User: The target is ATPase central domain-containing protein, and the binder is a 77-residue minibinder.
Target sequence: MPHNLRWRFAFHEAGHAVVHHALDLGPVRGLSIDSGEGGYNLVGFHVWATDTRDWYENMLTMLMAGRAAEQLVLKRVSSGSGGTDDSDLARATRLAFDMERTLGFGSEHPLLYRPHRDPGAVLDREPELAARVHARLEAALDRAAAILRRHRPTFNTLAKALFEAQAMDEEAVLKILTS
Starting binder sequence: MINLFYPKDEEELKLYLEKVELENRVIAYYKKAIEEVGDDEEAVKKLKKEAEEIIDILDRDFVKAIFKVIKKKRKRR

In silico complex, binder last:
């Protein structure tokens, strides 16, 4: 694996792990960049987690954390290539769409239930909704970046450890996250 | 529920779906058990903790299995 790609994967997965832990979403079970096929962020969630607005905002923040980590360290816009990054952005867009349309947390008409099988088509046709969904993602990205800055020494240490080890189990990750 | 694990092949997908199936069964069993004990706060607390402990084991077994698959892929290159 190219040296610079390995660093990008390490920071990306470390970013997810630091934000996940800081928001108390559940345990971080393991991290890997060992496959040569991108990163693995093996996180758990609290079994009895609730579905409050704060919980969904924290989920959105965690989903944006990989992108936030890359931007903070690499200081440039990534194309967002790689399976997990595209998946995270797709998941974040769907969640933000659902917060506006189906979960009762929308800034406009929160009591309406308006599902759609193709959110992309709706976002293409409804520029005001697309702007609100995008604004949620921007806010989540900013929150993730703020968390990573606040925990910069831990974030850097974890990324370096993952780069060197290529795979870390729960115990190895927790030792760094709690140091 | 959203998670960050994204299976990269059929072997990983199979392991992930087996984990999800088992965890869903554990949660369903404990949800029913909690409903049956009603207002007994001590019993509810105990049942919730038992479910958490089983989910912890299932998660750790899954991570071990996935790390084995990842190591196997690295050696095949």
């Amino acid at each position: 694996m190219p040296h610079n790609l390995r660093w990008r994967f390490a920071f990306h997965e470390a970013g997810h792990a630091v934000v996940h832990h800081a928001l108390d979403l559940g345990p971080v079970r393991g991290l890997s960049i060992d496959s040569g096929e991108g990163g693995y962020n093996l996180v758990g969630f609290h079994v009895w987690a609730t579905d409050t607005r704060d919980w969904y905002e924290n989920m959105l923040t965690m989903l944006m954390a990989g992108r936030a980590a890359e931007q903070l360290v690499l200081k440039r816009v990534s194309s967002g290539s790689g399976g997990t990054d595209d998946s995270d952005l797709a998941r974040a867009t769907r969640l933000a769409f659902d917060m506006e349309r189906t979960l009762g947390f929308g800034s406009e008409h929160p009591l309406l239930y308006r599902p759609h099988r193709d959110p992309g088509a709706v976002l293409d046709r409804e520029p005001e909704l697309a702007a609100r969904v995008h604004a949620r993602l921007e806010a989540a990205l900013d929150r993730a970046a703020a968390i990573l800055r606040r925990h910069r020494p831990t974030f850097n240490t974890l990324a370096k450890a993952l780069f060197e080890a290529q795979a870390m189990d729960e115990e190895a990750v927790l030792k760094i996250l709690t140091s | 529920m959203i998670n960050l694990f994204y299976p990269k092949d059929e072997e990983e997908l199979k392991l992930y779906l087996e984990k999800v199936e088992l965890e869903n069964r554990v949660i369903a069993y404990y949800k029913k058990a909690i409903e049956e004990v009603g207002d007994d706060e001590e019993a509810v607390k105990k049942l919730k903790k038992e479910a958490e402990e089983i989910i912890d084991i299932l998660d750790r077994d899954f991570v071990k299995a996935i790390f084995k698959v990842i190591k196997k892929k690295r050696k095949r290159r």
Everything said here about structure or binding is computed; none of it has been measured. The starting design is the first reference. The first variant is Met1Ile/Lys71Arg/Arg74Lys. What do those residues do, and how does it fare?

Advisor: Met1 opens the binder's N-terminal loop and only grazes the target's Phe45. Lys71 and Arg74 sit late in the second helix: Lys71 brushes the target's Asp34, while Arg74 packs against Asp34 and forms a salt bridge with it. In silico the variant comes out level with the reference, which stays unchanged. Ile1 and Arg71 make no steady contact, but Lys74 keeps the salt bridge. Probably the positive charge at 74 matters more here than which basic residue carries it.

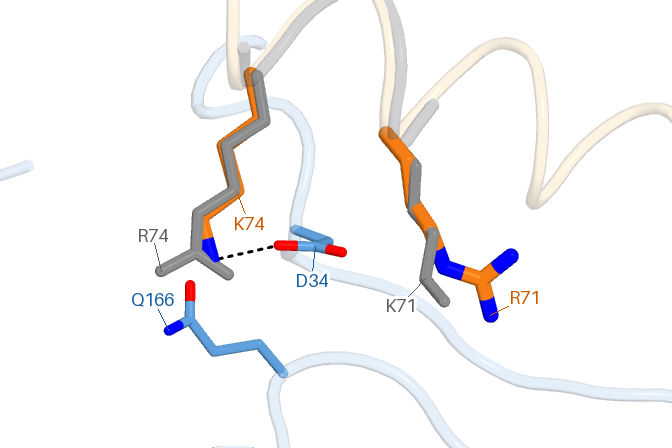
Close-up of the binder's Lys71Arg and Arg74Lys, with old side chains gray, new ones orange, and the target's Asp34 and Gln166 blue. Dashes in these pictures mark polar contacts in a single prediction; the description keeps to bonds found in a majority of the models.

User: Next is Glu12Asp/Glu52Arg/Ile70Phe, on the same reference.

Advisor: Glu12, in the first helix, hydrogen-bonds to the target's Tyr40 and packs on it. Glu52, midway along the second helix, lies against target Val47 and Trp48. Ile70, further along that helix, covers target Asp34, Ser35 and Tyr40. The modelled interface deteriorates, so none of the three is kept. Asp12 now only grazes Tyr40, Arg52 loses Trp48, and Phe70 trades Asp34 for Ser32. Elsewhere, binder Lys73 drops its salt bridge with target Glu37. One likely contributor is aspartate's shorter side chain, which reaches Tyr40 less well, but the three substitutions can't be separated.

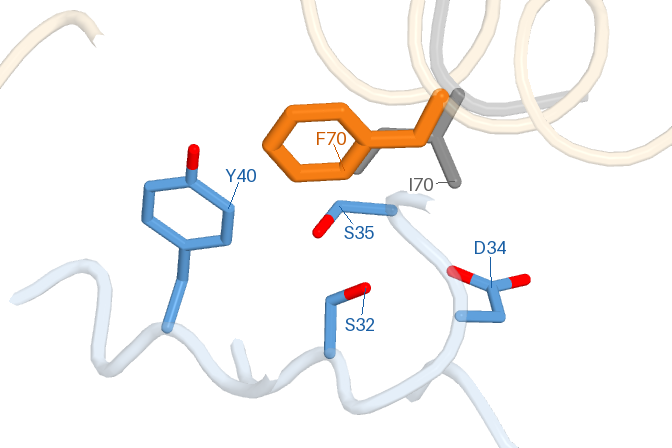
Close-up of the binder's Ile70Phe beside the target's Ser32, Asp34, Ser35 and Tyr40.

User: What about Ile2Leu/Glu12Gln/Lys73Arg?

Advisor: Ile2, in the N-terminal loop, has no steady partner in the reference. Glu12 has its hydrogen bond to target Tyr40, and Lys73, near the end of the second helix, pairs with target Glu37. This variant neither outperforms nor underperforms the reference in silico, and the reference stands. Leu2 gains packing on target Met59, Gln12 keeps both the hydrogen bond and the packing, and Arg73 keeps the salt bridge. Gln12 is as long as glutamate and still polar, which may be why losing the charge shows no cost.

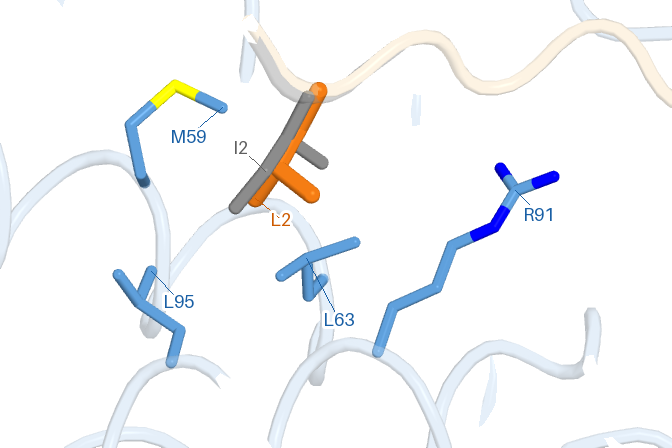
Close-up of the binder's Ile2Leu with the target's Met59, Leu63, Arg91 and Leu95.

User: Now Asn3Glu/Asp56Gly. That second one removes a charged side chain.

Advisor: It does: Asp56, in the second helix, forms a salt bridge with the target's Arg29. Asn3, in the N-terminal loop, packs on target Phe45. Even so, the variant outperforms the reference in silico, and Glu3 and Gly56 both carry forward. Glu3 still packs on Phe45, while Gly56 merely brushes Arg29. Binder Ile27 now reaches target Val47, and binder Phe67 reaches target Ala167, though Lys73 loses its salt bridge with Glu37. Binder Asp59 also pairs with Arg29, which may soften the loss at 56. The contacts don't show which substitution deserves the credit.

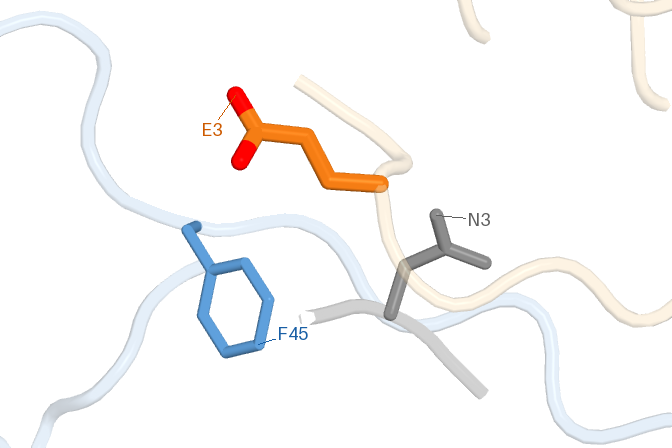
Close-up of the binder's Asn3Glu against the target's Phe45.

User: On that new reference, try Lys8Leu/Ile27Thr/Arg74Gln.

Advisor: Lys8, in the N-terminal loop, hydrogen-bonds to the backbone of target Glu37 and packs on Tyr40. Ile27, in the first helix, packs on Val47. Arg74 in this reference only skims target Asp34 and Gln166. The variant underperforms by a wide margin in silico and is dropped. Leu8 has no steady contact, Thr27 touches Val47 and Trp48 lightly, and Gln74 hydrogen-bonds to the backbone of Asp34. The binder's loop also loosens: Leu4 leaves Phe45, and Phe5 leaves Tyr40 and Leu42. Leucine can't replace lysine's charge or hydrogen bond, a plausible part of the loss, though not an isolated one.

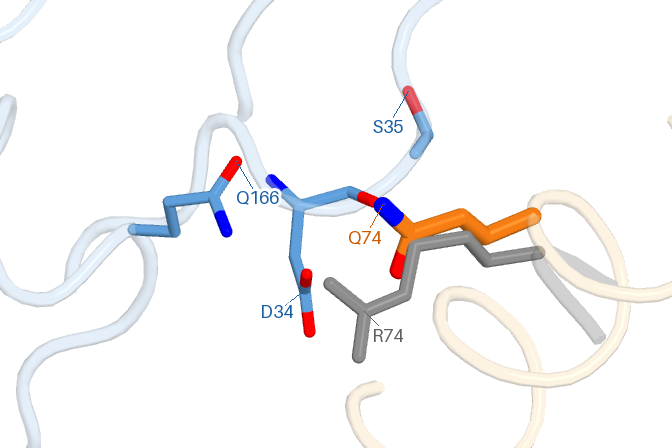
Close-up of the binder's Arg74Gln with the target's Asp34, Ser35 and Gln166.

User: And Lys8Glu/Glu52Leu/Phe67Arg?

Advisor: Lys8 and Glu52 have the contacts already described, to Glu37 and Tyr40 and to Val47 and Trp48. Phe67, in the second helix, packs on the target's Leu42, Ala167 and Met168. The modelled interface deteriorates severely, and the reference stays. The prediction no longer settles on a placement it trusts, so there are no new contacts to interpret. Putting a charged arginine where a phenylalanine meets apolar side chains is a likely problem, and so is a negative charge at 8 near target Glu37. The variant can't apportion the damage.

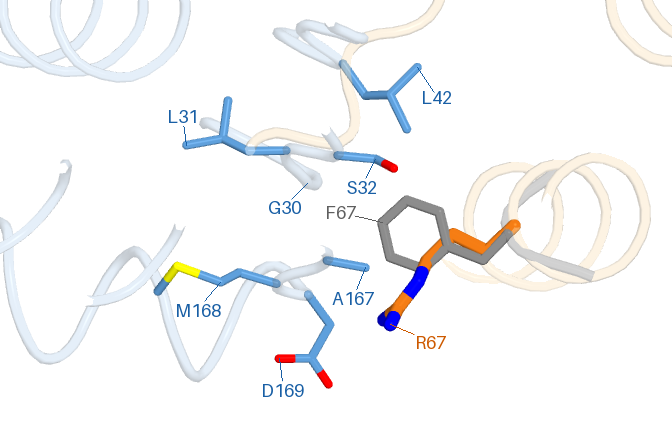
Close-up of the binder's Phe67Arg, the variant laid onto the earlier design's pose, with the target's Gly30, Leu31, Ser32, Leu42, Ala167, Met168 and Asp169.

User: Then Leu4His/Lys31Arg/Lys48Arg.

Advisor: Leu4, in the N-terminal loop, packs on target Phe45. Lys31, in the first helix, packs on target Trp48. Lys48, early in the second helix, packs on that same tryptophan and hydrogen-bonds to it through its own backbone. This variant outperforms the reference in silico, so His4, Arg31 and Arg48 all carry forward. His4 touches Met59 as well as Phe45, Arg48 keeps everything Lys48 had, and Arg31 makes only light contact with Trp48. Binder Tyr6 also picks up target Asp86, while Lys8 loses its hydrogen bond to Glu37. The wider contact of the aromatic His4 may help, but the gain belongs to the set.

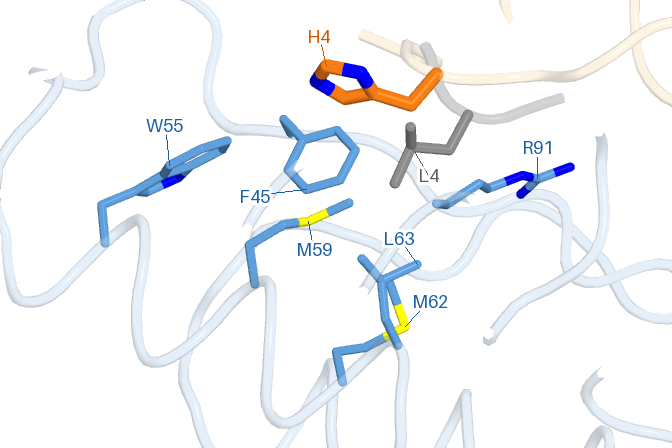
Close-up of the binder's Leu4His with the target's Phe45, Trp55, Met59, Met62, Leu63 and Arg91.

User: With those three in place, how does Lys8Arg/Arg60Thr/Phe67Ile do?

Advisor: In this reference Lys8 packs on target Tyr40. Arg60, in the second helix, forms a salt bridge with target Glu170, despite lying near the like-charged Arg29. Phe67 now covers Gly30, Leu31, Ser32, Leu42, Ala167 and Met168. The variant falls far below the reference in silico and is not kept. Arg8 actually gains a salt bridge with Asp34 and hydrogen bonds to the backbone of Gly38 and Gly39. Against that, Thr60 only grazes Glu170, and Ile67 keeps Ala167 alone. The smaller, non-aromatic isoleucine probably fills less of the surface that Phe67 covers.

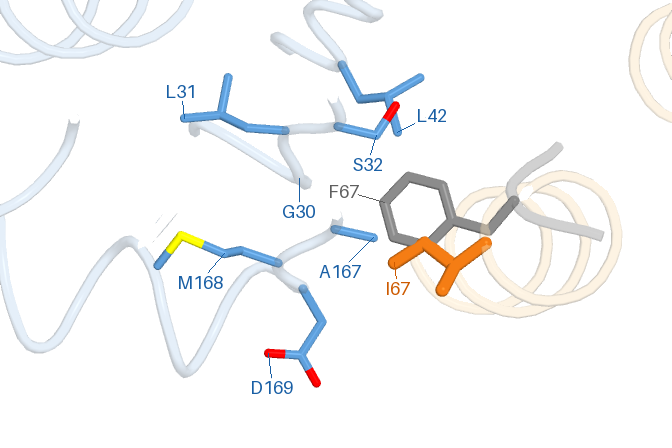
Close-up of the binder's Phe67Ile with the target's Gly30, Leu31, Ser32, Leu42, Ala167, Met168 and Asp169.

User: Leucine is another option at 67. Take Glu52Ile/Phe67Leu/Arg77Thr.

Advisor: Arg77, the binder's last residue, packs on target Glu37 and forms a salt bridge with it; Glu52 and Phe67 are as before. Again the modelled interface deteriorates by a large margin, and the reference holds. Ile52 still packs on Val47 and Trp48, but Leu67 touches its neighbors only lightly, and Thr77 has no steady contact. Losing aromatic bulk at 67 and positive charge at 77 both fit the result, without showing which weighs more.

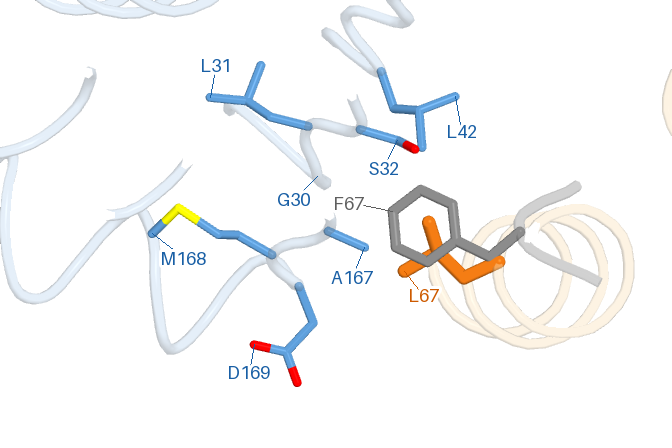
Close-up of the binder's Phe67Leu with the target's Gly30, Leu31, Ser32, Leu42, Ala167, Met168 and Asp169.

User: Suppose Phe67 and Arg77 are left alone: Glu52Ile/Lys73Glu.

Advisor: Glu52 packs on Val47 and Trp48, while Lys73 only brushes Tyr40 in this reference. The variant still underperforms heavily in silico, and neither substitution is kept. The model finds no placement it is sure of, so contacts can't explain the drop. A plausible factor is Glu73 bringing negative charge toward a target region that already holds Asp34 and Glu37.

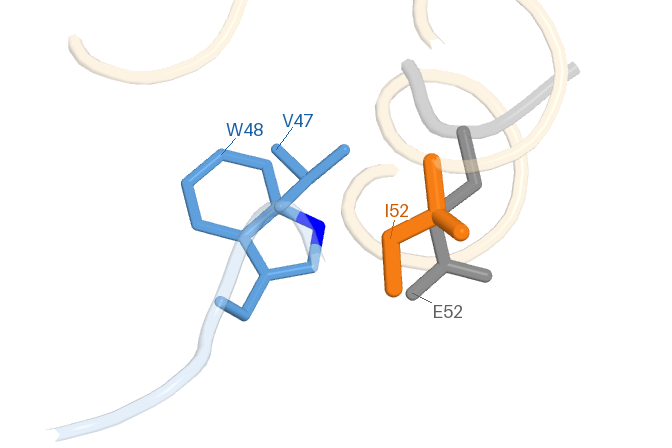
Close-up of the binder's Glu52Ile, the variant laid onto the earlier design's pose, with the target's Val47 and Trp48.

User: Glu3Asn/Glu52Phe puts the original Asn3 back. What happens?

Advisor: Glu3 packs on Phe45, as Asn3 did in the starting design, and Glu52 has its usual two partners. The predicted result is far worse than the reference, which remains in place. No reliable pose emerges. Since the starting design carried Asn3 with a confident interface, suspicion leans toward Phe52, but this pair doesn't prove it, and the contacts offer no explanation.

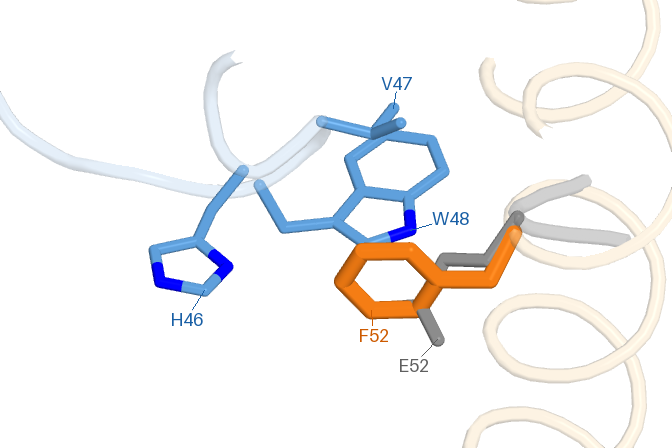
Close-up of the binder's Glu52Phe, the variant laid onto the earlier design's pose, with the target's His46, Val47 and Trp48.

User: Next, Tyr30Phe/Arg48Trp/Glu52Arg.

Advisor: All three old residues meet target Trp48: Tyr30 from the first helix, Arg48 by packing and a backbone hydrogen bond, and Glu52 alongside Val47. In silico the variant trails the reference by a wide margin and is set aside. Its binding pose is too uncertain to read. Replacing arginine with bulky, uncharged tryptophan may disturb this crowded spot, though the other two changes could be involved.

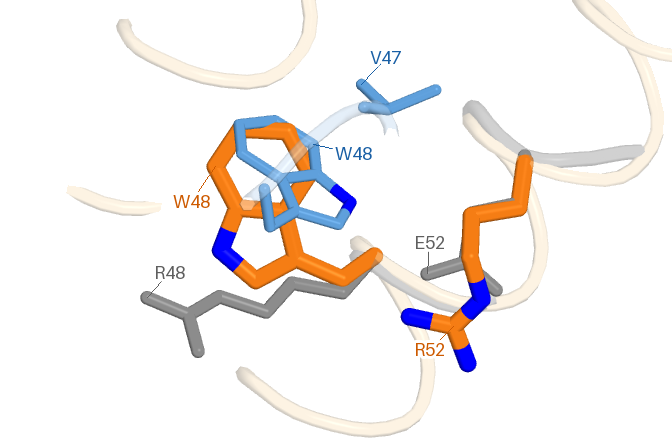
Close-up of the binder's Arg48Trp and Glu52Arg, the variant laid onto the earlier design's pose, with the target's Val47 and Trp48.

User: Tyrosine would keep a ring at 67. How about Tyr6Ala/Glu52Tyr/Phe67Tyr?

Advisor: Tyr6, in the N-terminal loop, packs on target Asp86 and Arg91; Glu52 and Phe67 keep their established contacts. The modelled interface deteriorates sharply, leaving the reference as it was. Once more there is no dependable pose. Ala6 gives up the whole aromatic side chain, and Tyr67 adds a polar hydroxyl to a residue with several apolar neighbors. Either could contribute.

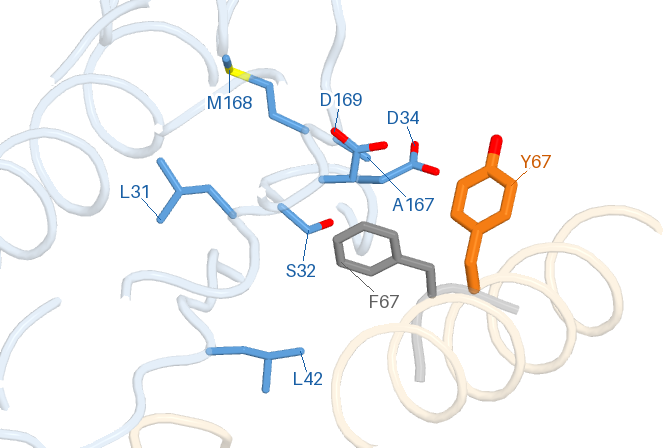
Close-up of the binder's Phe67Tyr with the target's Leu31, Ser32, Asp34, Leu42, Ala167, Met168 and Asp169.

User: And Phe62Leu/Arg77Asn?

Advisor: Phe62, in the second helix, barely reaches target Leu42, whereas Arg77 has its salt bridge with Glu37. The variant underperforms the reference by a large margin in silico, so both old residues stay. The prediction gives no trustworthy placement. Asn77 is polar but uncharged and can't form that salt bridge, a reasonable partial explanation; the share due to Leu62 is unknown.

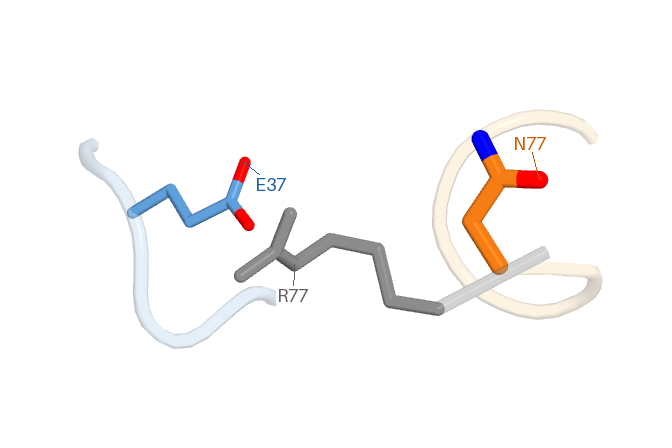
Close-up of the binder's Arg77Asn with the target's Glu37.

User: What about Lys8Arg/Ile70Leu?

Advisor: Lys8 packs on Tyr40, and Ile70 covers Asp34, Ser35 and Tyr40. The variant underperforms in silico, though less drastically than the last one, and the reference is retained. Arg8 gains a salt bridge with Glu37 and hydrogen bonds to Tyr40 and to the backbone of Glu37 and Gly39. Yet Leu70 keeps only Tyr40, and Phe67 gives up Gly30, Leu31 and Ser32 while gaining Asp169. The added polar contacts may not repay the packing lost.

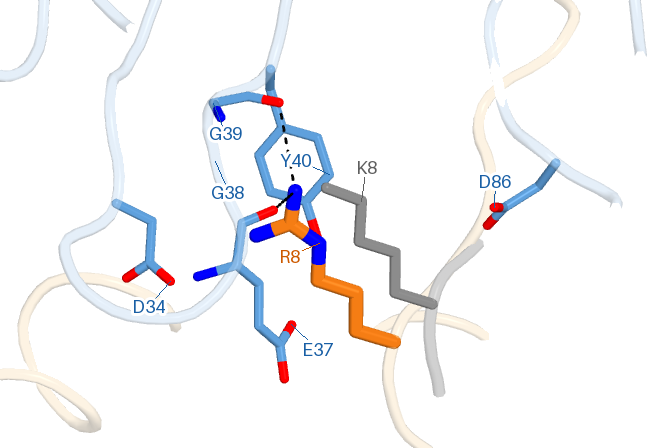
Close-up of the binder's Lys8Arg with the target's Asp34, Glu37, Gly38, Gly39, Tyr40 and Asp86.

User: Which design ends up best?

Advisor: The one carrying Asn3Glu/Asp56Gly and Leu4His/Lys31Arg/Lys48Arg. It outperforms the starting design in silico, with a confidently predicted interface.
Final binder sequence: MIEHFYPKDEEELKLYLEKVELENRVIAYYRKAIEEVGDDEEAVKKLRKEAEEIIGILDRDFVKAIFKVIKKKRKRR

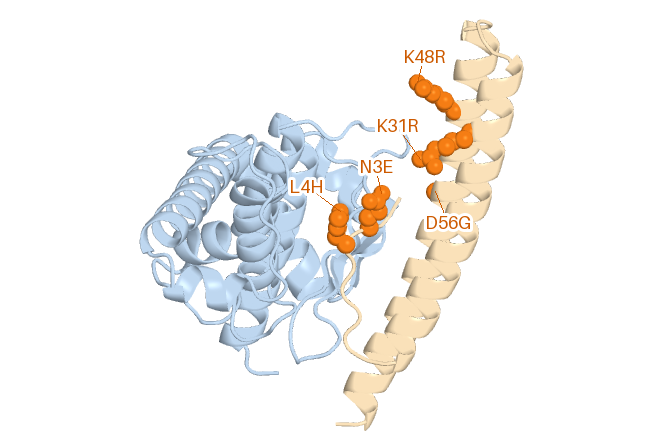
The whole final complex, with the target pale blue, the binder pale orange, and the side chains that differ from the start shown as orange spheres.

User: So what does this target want from a binder?

Advisor: The predictions favor a large apolar aromatic at 67, against target Leu42, Ala167 and Met168. Arginine, isoleucine, leucine and tyrosine there all appear in much weaker variants, though always with other changes. They also favor Ile70 beside Asp34, Ser35 and Tyr40; phenylalanine and leucine both came with losses.

Around the target's acidic Asp34 and Glu37, positive charge suits the binder's end: lysine or arginine at 74, and arginine at 77. Lysine remains the choice at 8, since even arginine's extra contacts brought no predicted gain. At 12, a polar side chain long enough to reach Tyr40 looks best, either glutamate or glutamine.

Near target Val47 and Trp48, Arg48 works within the best design, and Glu52 is best left alone. Every replacement tried at 52 sits in a losing combination, even where packing survives, and the contacts don't say why. In the N-terminal loop, Glu3 and His4 meet Phe45 within improved sets.

What to avoid, then, is trimming or polarizing the residue at 67, removing positive charge near the acidic patch, and assuming that more contacts mean a better design. Most of these lessons come from combined substitutions, so they are leanings in the predictions, not isolated effects.